Reading a nanobody interface against a response regulatory domain

The starting design is a nanobody (VHH) that rests all three of its binding loops on a largely helical face of a response regulatory domain-containing protein. The target sequence may be just one domain of that protein. Every structure and binding outcome here is a computer prediction, and none has been measured.

Target sequence: MPRTIWIIDDDFVSQFATRYCLEQYEEKFKIETFESAEEGLAELSNLKIQKKAFPSIIFLDLIMENMNGWEFIESFQLLAKGKRLPEIYILSAFSRSKDREIAKKHKVVSGYYDKPLTKVGLNKVFEKNVRTNS

Starting nanobody: QGQLVESGGGLVQPGGSLRLSCADAGDYFEYYELAWYRQAPGKERELVARISIAGRARYADFVKGRFTISRDNAKSTLYLQMNSLKPEDTAMYYCARVIIRRRGGTYHYWGQGTRVTVSA

Folding the sequences together gives this model.
Amino acid sequence: MPRTIWIIDDDFVSQFATRYCLEQYEEKFKIETFESAEEGLAELSNLKIQKKAFPSIIFLDLIMENMNGWEFIESFQLLAKGKRLPEIYILSAFSRSKDREIAKKHKVVSGYYDKPLTKVGLNKVFEKNVRTNS
Amino acid sequence: QGQLVESGGGLVQPGGSLRLSCADAGDYFEYYELAWYRQAPGKERELVARISIAGRARYADFVKGRFTISRDNAKSTLYLQMNSLKPEDTAMYYCARVIIRRRGGTYHYWGQGTRVTVSA
């Protein structure tokens, strides 16, 4: 079964670019898109209640209306207890040294990449995941 | 899906305080965003406060620091502490589970409400 990847981003153009990059990758993915952090959290809660698996990877924008990406991660950590954790990759339109520094040290964040996501960036994401084969 | 049962309403003088409670008899209380709404006679139901799964609270502008929303996941209970009550706070108060469907918008599972009357 294809790995499930989520894109959480309230900007349609950005979502489309990320989705397109993933669709051009050699591996076939099940891609889900969410237009807000709140939508993403609601679906995580639903999956938890139904005892279904979380996605393998979440690509997460930091700057969103109402709930931002850091607030998403806060609630995500509570929902993820007792589950295999998705890898969270933060996507940013602009490099910000403070956000990048926080992300580098954050126990839940697996990586930080500038928008738009590129094939080179995806190669790094997926090379990391290949090392976890049992 | 369990019922939501509000309590703690009543008659109070201006400047007084009340604490509303909302007991959730269902499972999965801890996995929902929760909210208090109110509805005064002849008006539409309006948000008072909401609280995320992580306990982060947000308030309507008219609250101006007078109310505090909180949740106790161990007791499956949502609270609203209301201080410095004004006559315009008179309303039926409802607790709600906030349900967000992807592409389906937001809707609410409501309790039956508890009446708050603020008058001299």

Residues are numbered sequentially along each chain, not by an antibody scheme. In the binder's CDR1, Y28, Y31 and Y32 gather around target I49. In CDR2, I53 and A54 lie against target L79 and E74, while R56 and R58 reach target E71. In CDR3, I100 rests on target E38 and E39, and R102 pairs with target E32. This design is the current lead until a mutant outranks it, and all mutations are in the binder.

What happens with Y31→W, R102→E and R103→S? Y31 lies against target K48, I49 and L79, with a backbone hydrogen bond to S45. R102 forms a salt bridge with target E32 and leans on F34, and R103 only grazes target E39. Computed binding goes down sharply, and no reliable bound arrangement emerges. A glutamate facing target E32 would plausibly be repelled, though the three mutations cannot be judged separately.

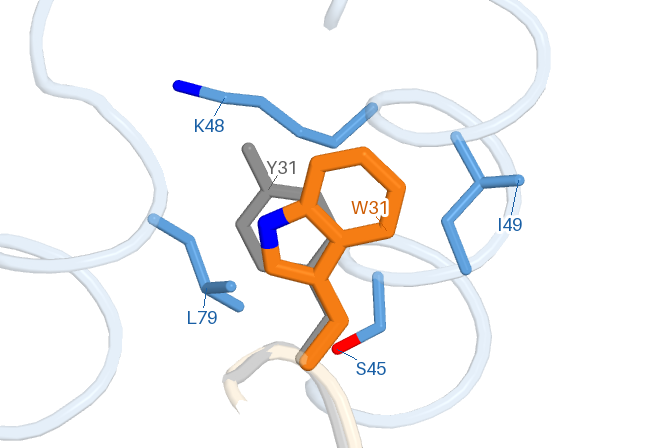
Y31→W, laid onto the earlier pose, with the old side chain gray, the new one orange and target S45, K48, I49 and L79 blue. Each close-up shows one of several predicted models, with close polar atoms joined by dashes; a bond that most other predictions lack is treated as absent in the text.

How about R58→N, R102→W and R103→H? R58 contacts target N66, hydrogen bonds to its backbone and pairs with E71, while the other two arginines sit by target E32, F34 and E39. The mutant is far inferior by the score, and its placement is uncertain. Removing so much positive charge from opposite an acidic surface is a likely cause.

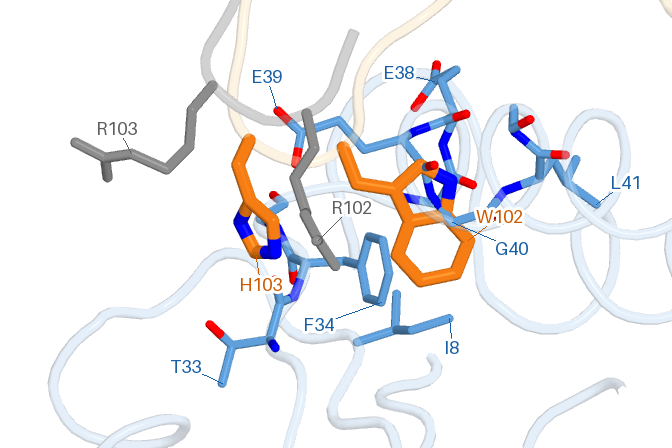
R102→W and R103→H, laid onto the earlier pose, near target residues including T33, F34, E38 and E39.

What should we expect from Y31→R, R56→D and I100→D? Y31 covers the target's I49 and L79 patch, R56 bridges target E71 and E74, and I100 rests on target E38 and E39. The set is predicted to be severely damaging, with no convincing complex. Both new aspartates would face glutamates, so repulsion is a reasonable inference, and the arginine would bring charge to a greasy patch.

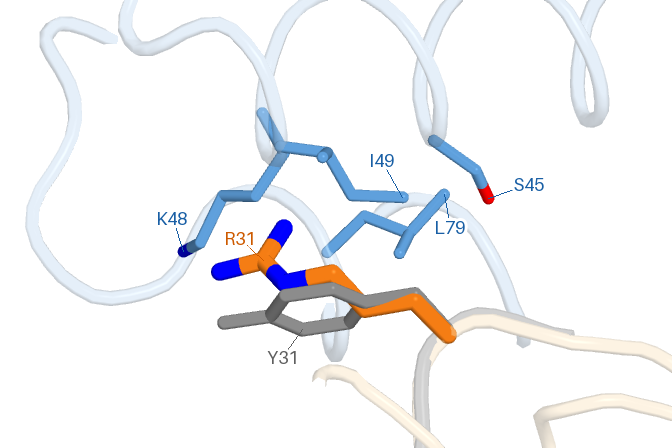
Y31→R, laid onto the earlier pose, beside target S45, K48, I49 and L79.

Where do Y28→R, I53→N and I100→L take us? Y28 touches target I49, I53 touches target L79, and I100 lies on target E38 and E39. Computed binding falls a long way, and the nanobody finds no dependable position. The first two mutations put polar groups against hydrocarbon side chains, which may be the trouble, although the leucine's different shape could also matter.

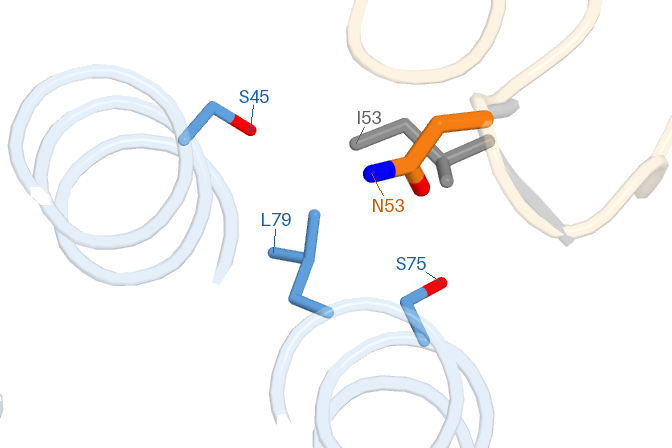
I53→N, laid onto the earlier pose, with target S45, S75 and L79.

And if the mutations are Y31→D, Y32→I and R56→Y? Both tyrosines contact target I49, and R56 pairs with target E71 and E74. By the score this mutant is greatly inferior, and its contacts cannot be read with confidence. It probably suffers both from an acid on the hydrophobic patch and from losing the salt bridges of R56.

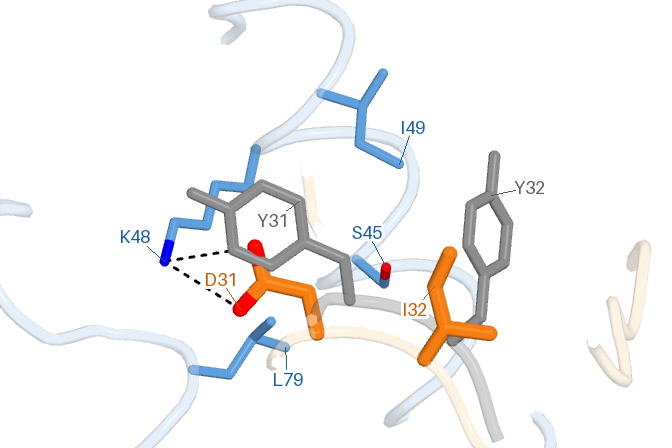
Y31→D and Y32→I beside target S45, K48, I49 and L79.

What comes of Y32→F, E33→M and R58→Y? Y32 leans on target I49, binder E33 has no consistent partner, and R58 holds target N66 and E71. Computed binding goes up, and this mutant becomes the current lead, with all three mutations carried forward.

F32 still meets target I49, M33 brushes target E38 and M67, and Y58 hydrogen bonds to target E71. Elsewhere, A54 gains a backbone hydrogen bond to target S75, and R102 reaches target E39. One plausible reading is that E33→M removes an acid from near target E38, but no mutant tests it alone.

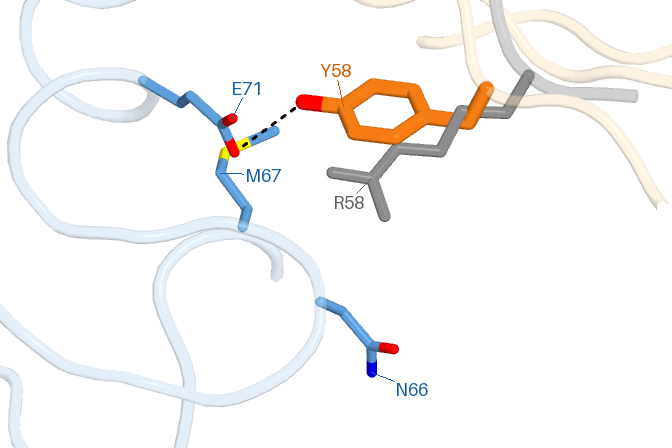
R58→Y with target N66, M67 and E71.

How does this lead respond to Y58→K, R102→P and T106→S? Y58 hydrogen bonds to target E71, and T106 has no regular contact. R102 lies along target E32, F34 and E39, pairing with E32 and bonding to the backbone of T33. The combination is predicted to be very damaging. K58 forms a salt bridge with target E71 and bonds to the N66 backbone, but neither P102 nor S106 engages the target steadily. The lost R102 contacts are the likeliest explanation.

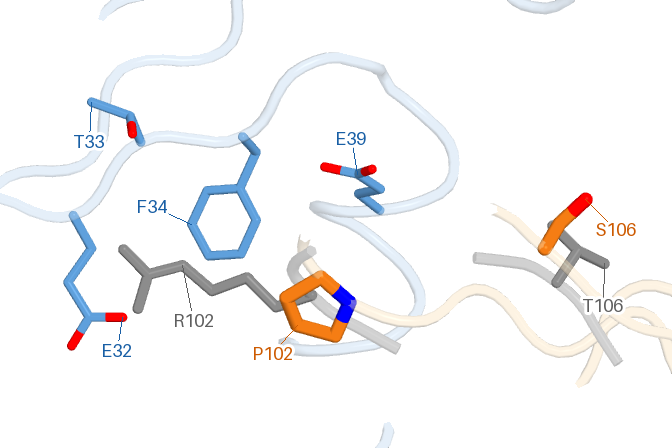
R102→P and T106→S with target E32, T33, F34 and E39.

What does Y31→D do alone, replacing the ring that lies on target K48, I49 and L79? Computed binding drops steeply, leaving no trustworthy pose. Here one mutation is responsible. Aspartate might seem a partner for target K48, but it is short and costly to strip of water, so it probably suits the neighbouring I49 and L79 poorly.

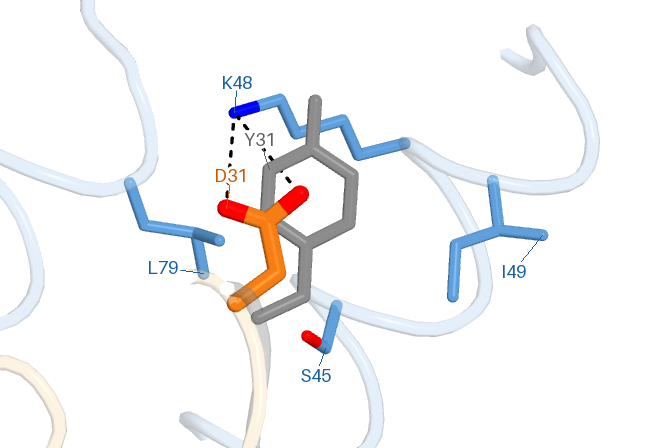
Y31→D beside target S45, K48, I49 and L79.

And Y31→L, replacing the same ring against the same target residues? This mutant is superior by the score and becomes the current lead. L31 keeps the backbone hydrogen bond to target S45 and the contacts with K48 and I49, though not with L79 in this model. The bond from A54 to target S75 and the contact of R102 with target E39 also disappear. The contacts therefore do not explain the gain; perhaps a compact, wholly nonpolar side chain fits more comfortably.

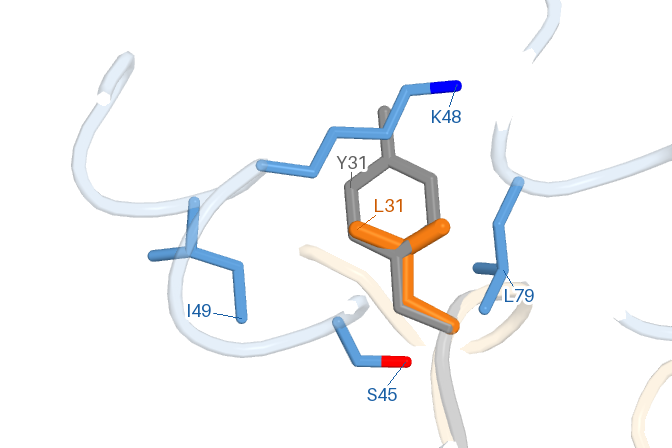
Y31→L beside target S45, K48, I49 and L79.

What follows from R50→H, A54→T and R102→K? In the current lead, R50 pairs with target E38, A54 sits against target E74 and S75, and R102 engages target E32, T33 and F34. The changes are predicted to be highly damaging, and no clear binding mode remains. Lysine keeps its position positive, but mostly neutral histidine would weaken the pairing with target E38, and branched threonine may crowd the helix. Any of the three could contribute.

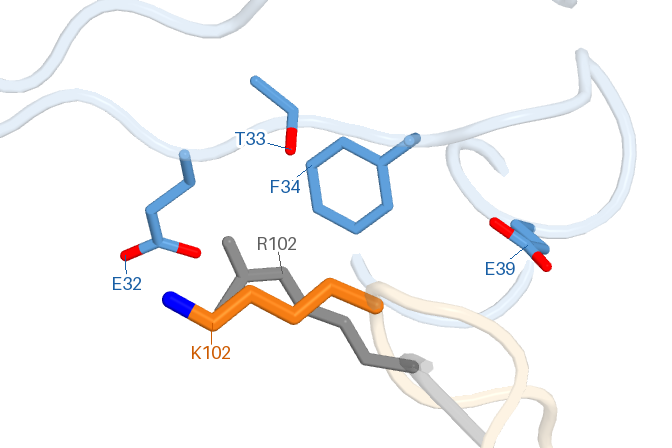
R102→K with target E32, T33, F34 and E39.

Which way do Y58→R, I100→P and R103→G move things? Y58 touches target M67 and bonds to E71, I100 rests on target E38 and E39, and R103 skims E39. Computed binding rises, and all three mutations pass into the current lead.

R58 recovers its salt bridge to target E71 and its hold on N66. P100 keeps the isoleucine's contacts, G103 still just skims target E39, and A54 regains its backbone bond to target S75. The restored charge may help, and proline and glycine may favor a suitable CDR3 shape, but the credit cannot be divided.

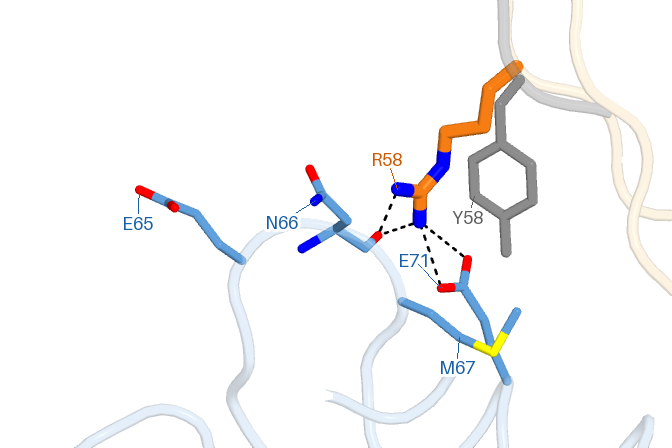
Y58→R with target E65, N66, M67 and E71.

What about Y28→G, L31→S and F32→H? All three old residues touch target I49, and in this lead L31 reaches target L79 as well as K48 and S45. The result is much inferior by the score, with no settled complex. Together these mutations remove most of the nonpolar surface around target I49, which probably undoes the grip of CDR1.

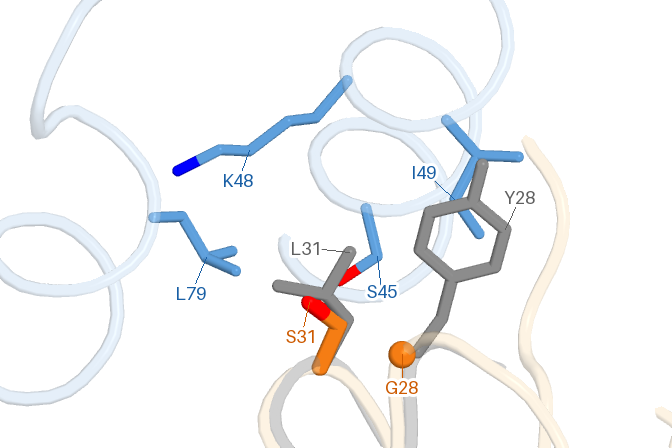
L31→S and Y28→G, laid onto the earlier pose, near target S45, K48, I49 and L79.

How does L31→H fare by itself, where leucine meets target K48, I49 and L79? It is predicted to be strongly damaging, and the nanobody can no longer be placed reliably. Histidine has a ring, as tyrosine does, but a smaller and more polar one. Taken with the aspartate result, this suggests that the position depends on hydrophobic character more than on aromaticity.

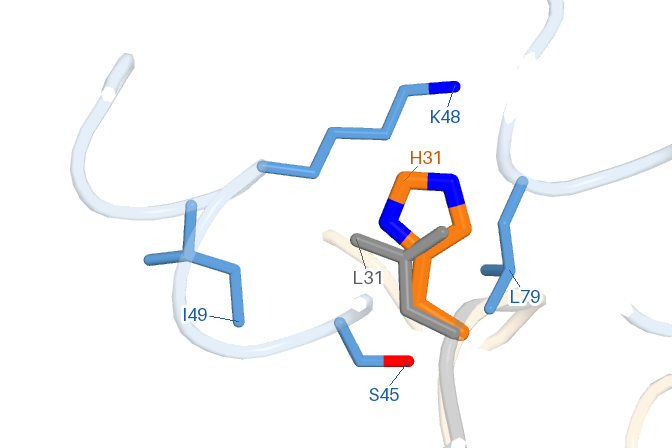
L31→H, laid onto the earlier pose, beside target S45, K48, I49 and L79.

What would you predict for L31→Y, M33→E and R56→T? L31 occupies the target's I49 patch, M33 now rests on target E38, and R56 bridges target E71 and E74. Computed binding goes far down, without a credible pose. Y31 and E33 both allowed a complex in the starting design, so suspicion falls on losing R56, though reverting the other two may add to the cost.

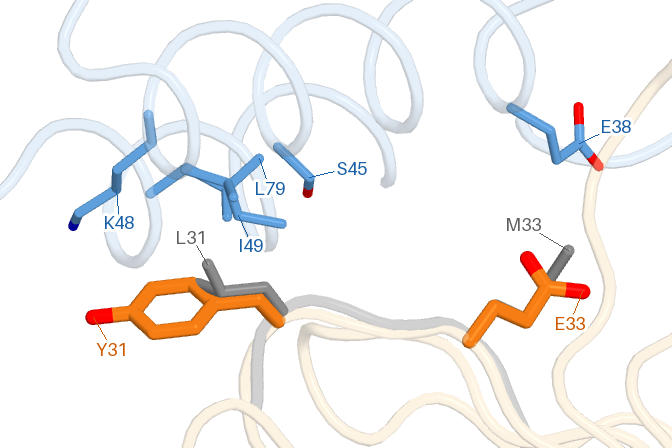
L31→Y and M33→E, laid onto the earlier pose, with target E38, S45, K48, I49 and L79.

What is the effect of R102→Y alone, given that the arginine pairs with target E32 and lies against F34? The mutant is far inferior by the score. Y102 makes no lasting contact, and the backbone hydrogen bonds from binder A54 to target S75 and from binder G104 to target E39 are lost. New contacts of M33 with target M67 and I53 with target S75 do not compensate. Arginine's charge and reach appear to matter more than any ring stacking that target F34 might offer.

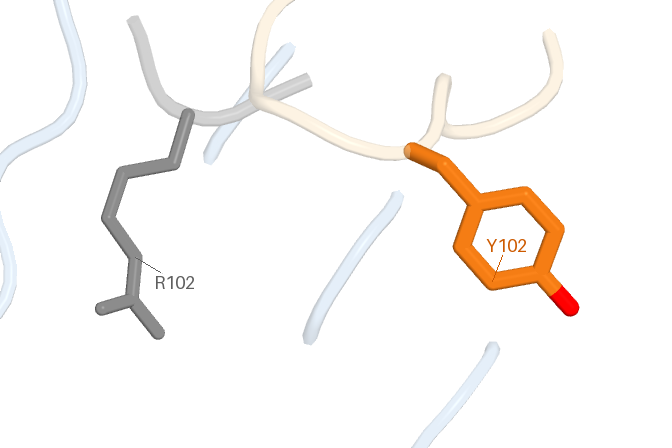
R102→Y, with the old binder laid onto the new pose and no target residue near enough to draw.

And R58→K, where arginine touches target N66, bonds to its backbone and pairs with E71? The mutation is predicted to be tolerated, with computed binding about level, and the current lead keeps R58. Lysine preserves the hydrogen bond and the salt bridge, giving up only the close fit against target N66. Either long, positive side chain seems able to do this job.

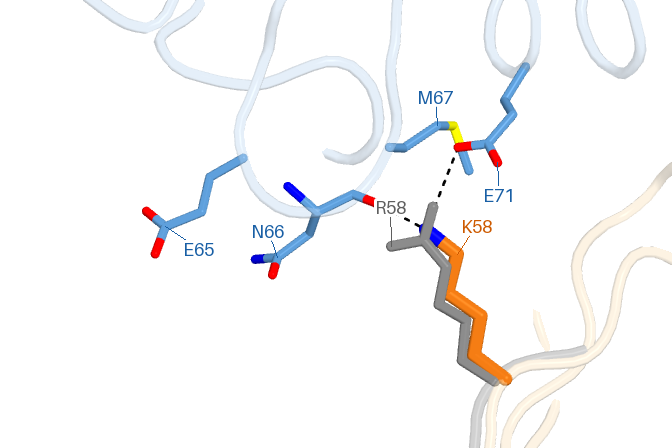
R58→K with target E65, N66, M67 and E71.

What do F32→V, R50→Y and R102→Q bring? F32 contacts target I49, R50 pairs with target E38, and R102 engages target E32 and F34. Computed binding goes down heavily, and the pose becomes uncertain. Neither tyrosine nor glutamine can form a salt bridge, and valine may fall short of target I49, so several losses probably combine.

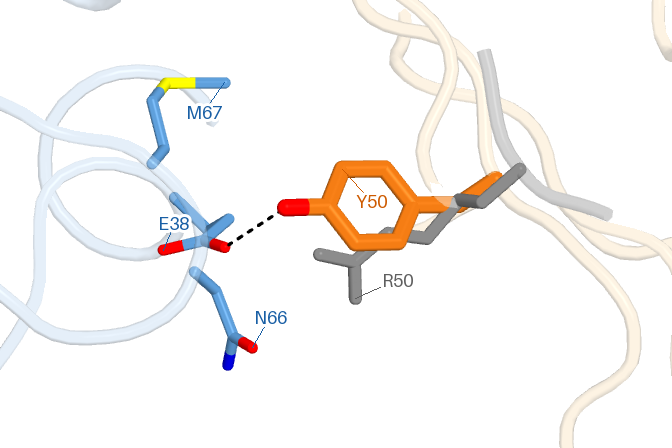
R50→Y with target E38, N66 and M67.

The best design overall carries Y31→L, Y32→F, E33→M, I100→P and R103→G, with position 58 back at its original arginine. It is far superior to the start by the score, and its predicted interface is moderately confident.

Final nanobody: QGQLVESGGGLVQPGGSLRLSCADAGDYFELFMLAWYRQAPGKERELVARISIAGRARYADFVKGRFTISRDNAKSTLYLQMNSLKPEDTAMYYCARVIPRRGGGTYHYWGQGTRVTVSA

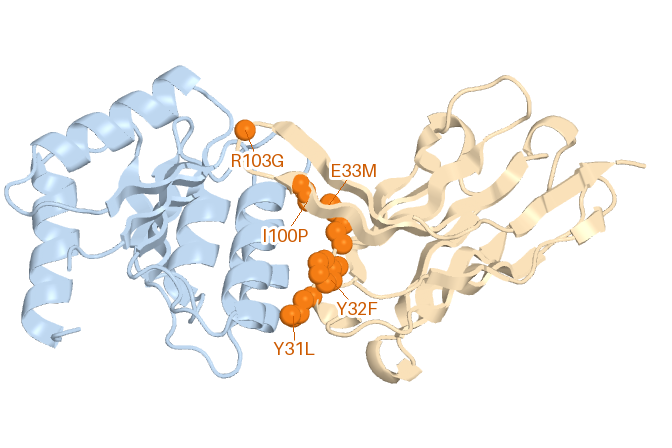
The whole final complex, with the target pale blue, the binder pale orange and side chains that differ from the start as orange spheres.

So what does this target want from a binder? The predictions favor hydrophobic cover for target I49, L78 and L79, supplied by binder Y28, L31, F32 and I53. The evidence is clearest at position 31, where leucine outranks tyrosine, and aspartate or histidine alone sharply lowers computed binding.

Opposite the target's glutamates, the predictions favor long, positive side chains: binder R50 for target E38, R56 for target E71 and E74, R58 for target E71, and R102 for target E32. Arginine at 102 is supported by a single mutation, whereas the case for 50 and 56 rests on combined ones. Position 58 is more forgiving, accepting lysine and, in earlier leads, tyrosine.

The favored design also has neutral M33 and P100 against target E38, and small A54 and G104 making backbone hydrogen bonds, though none was tested alone. What the predictions discourage is placing acids opposite the glutamates, stripping away the arginines that pair with them, or putting small polar side chains on the hydrophobic patch.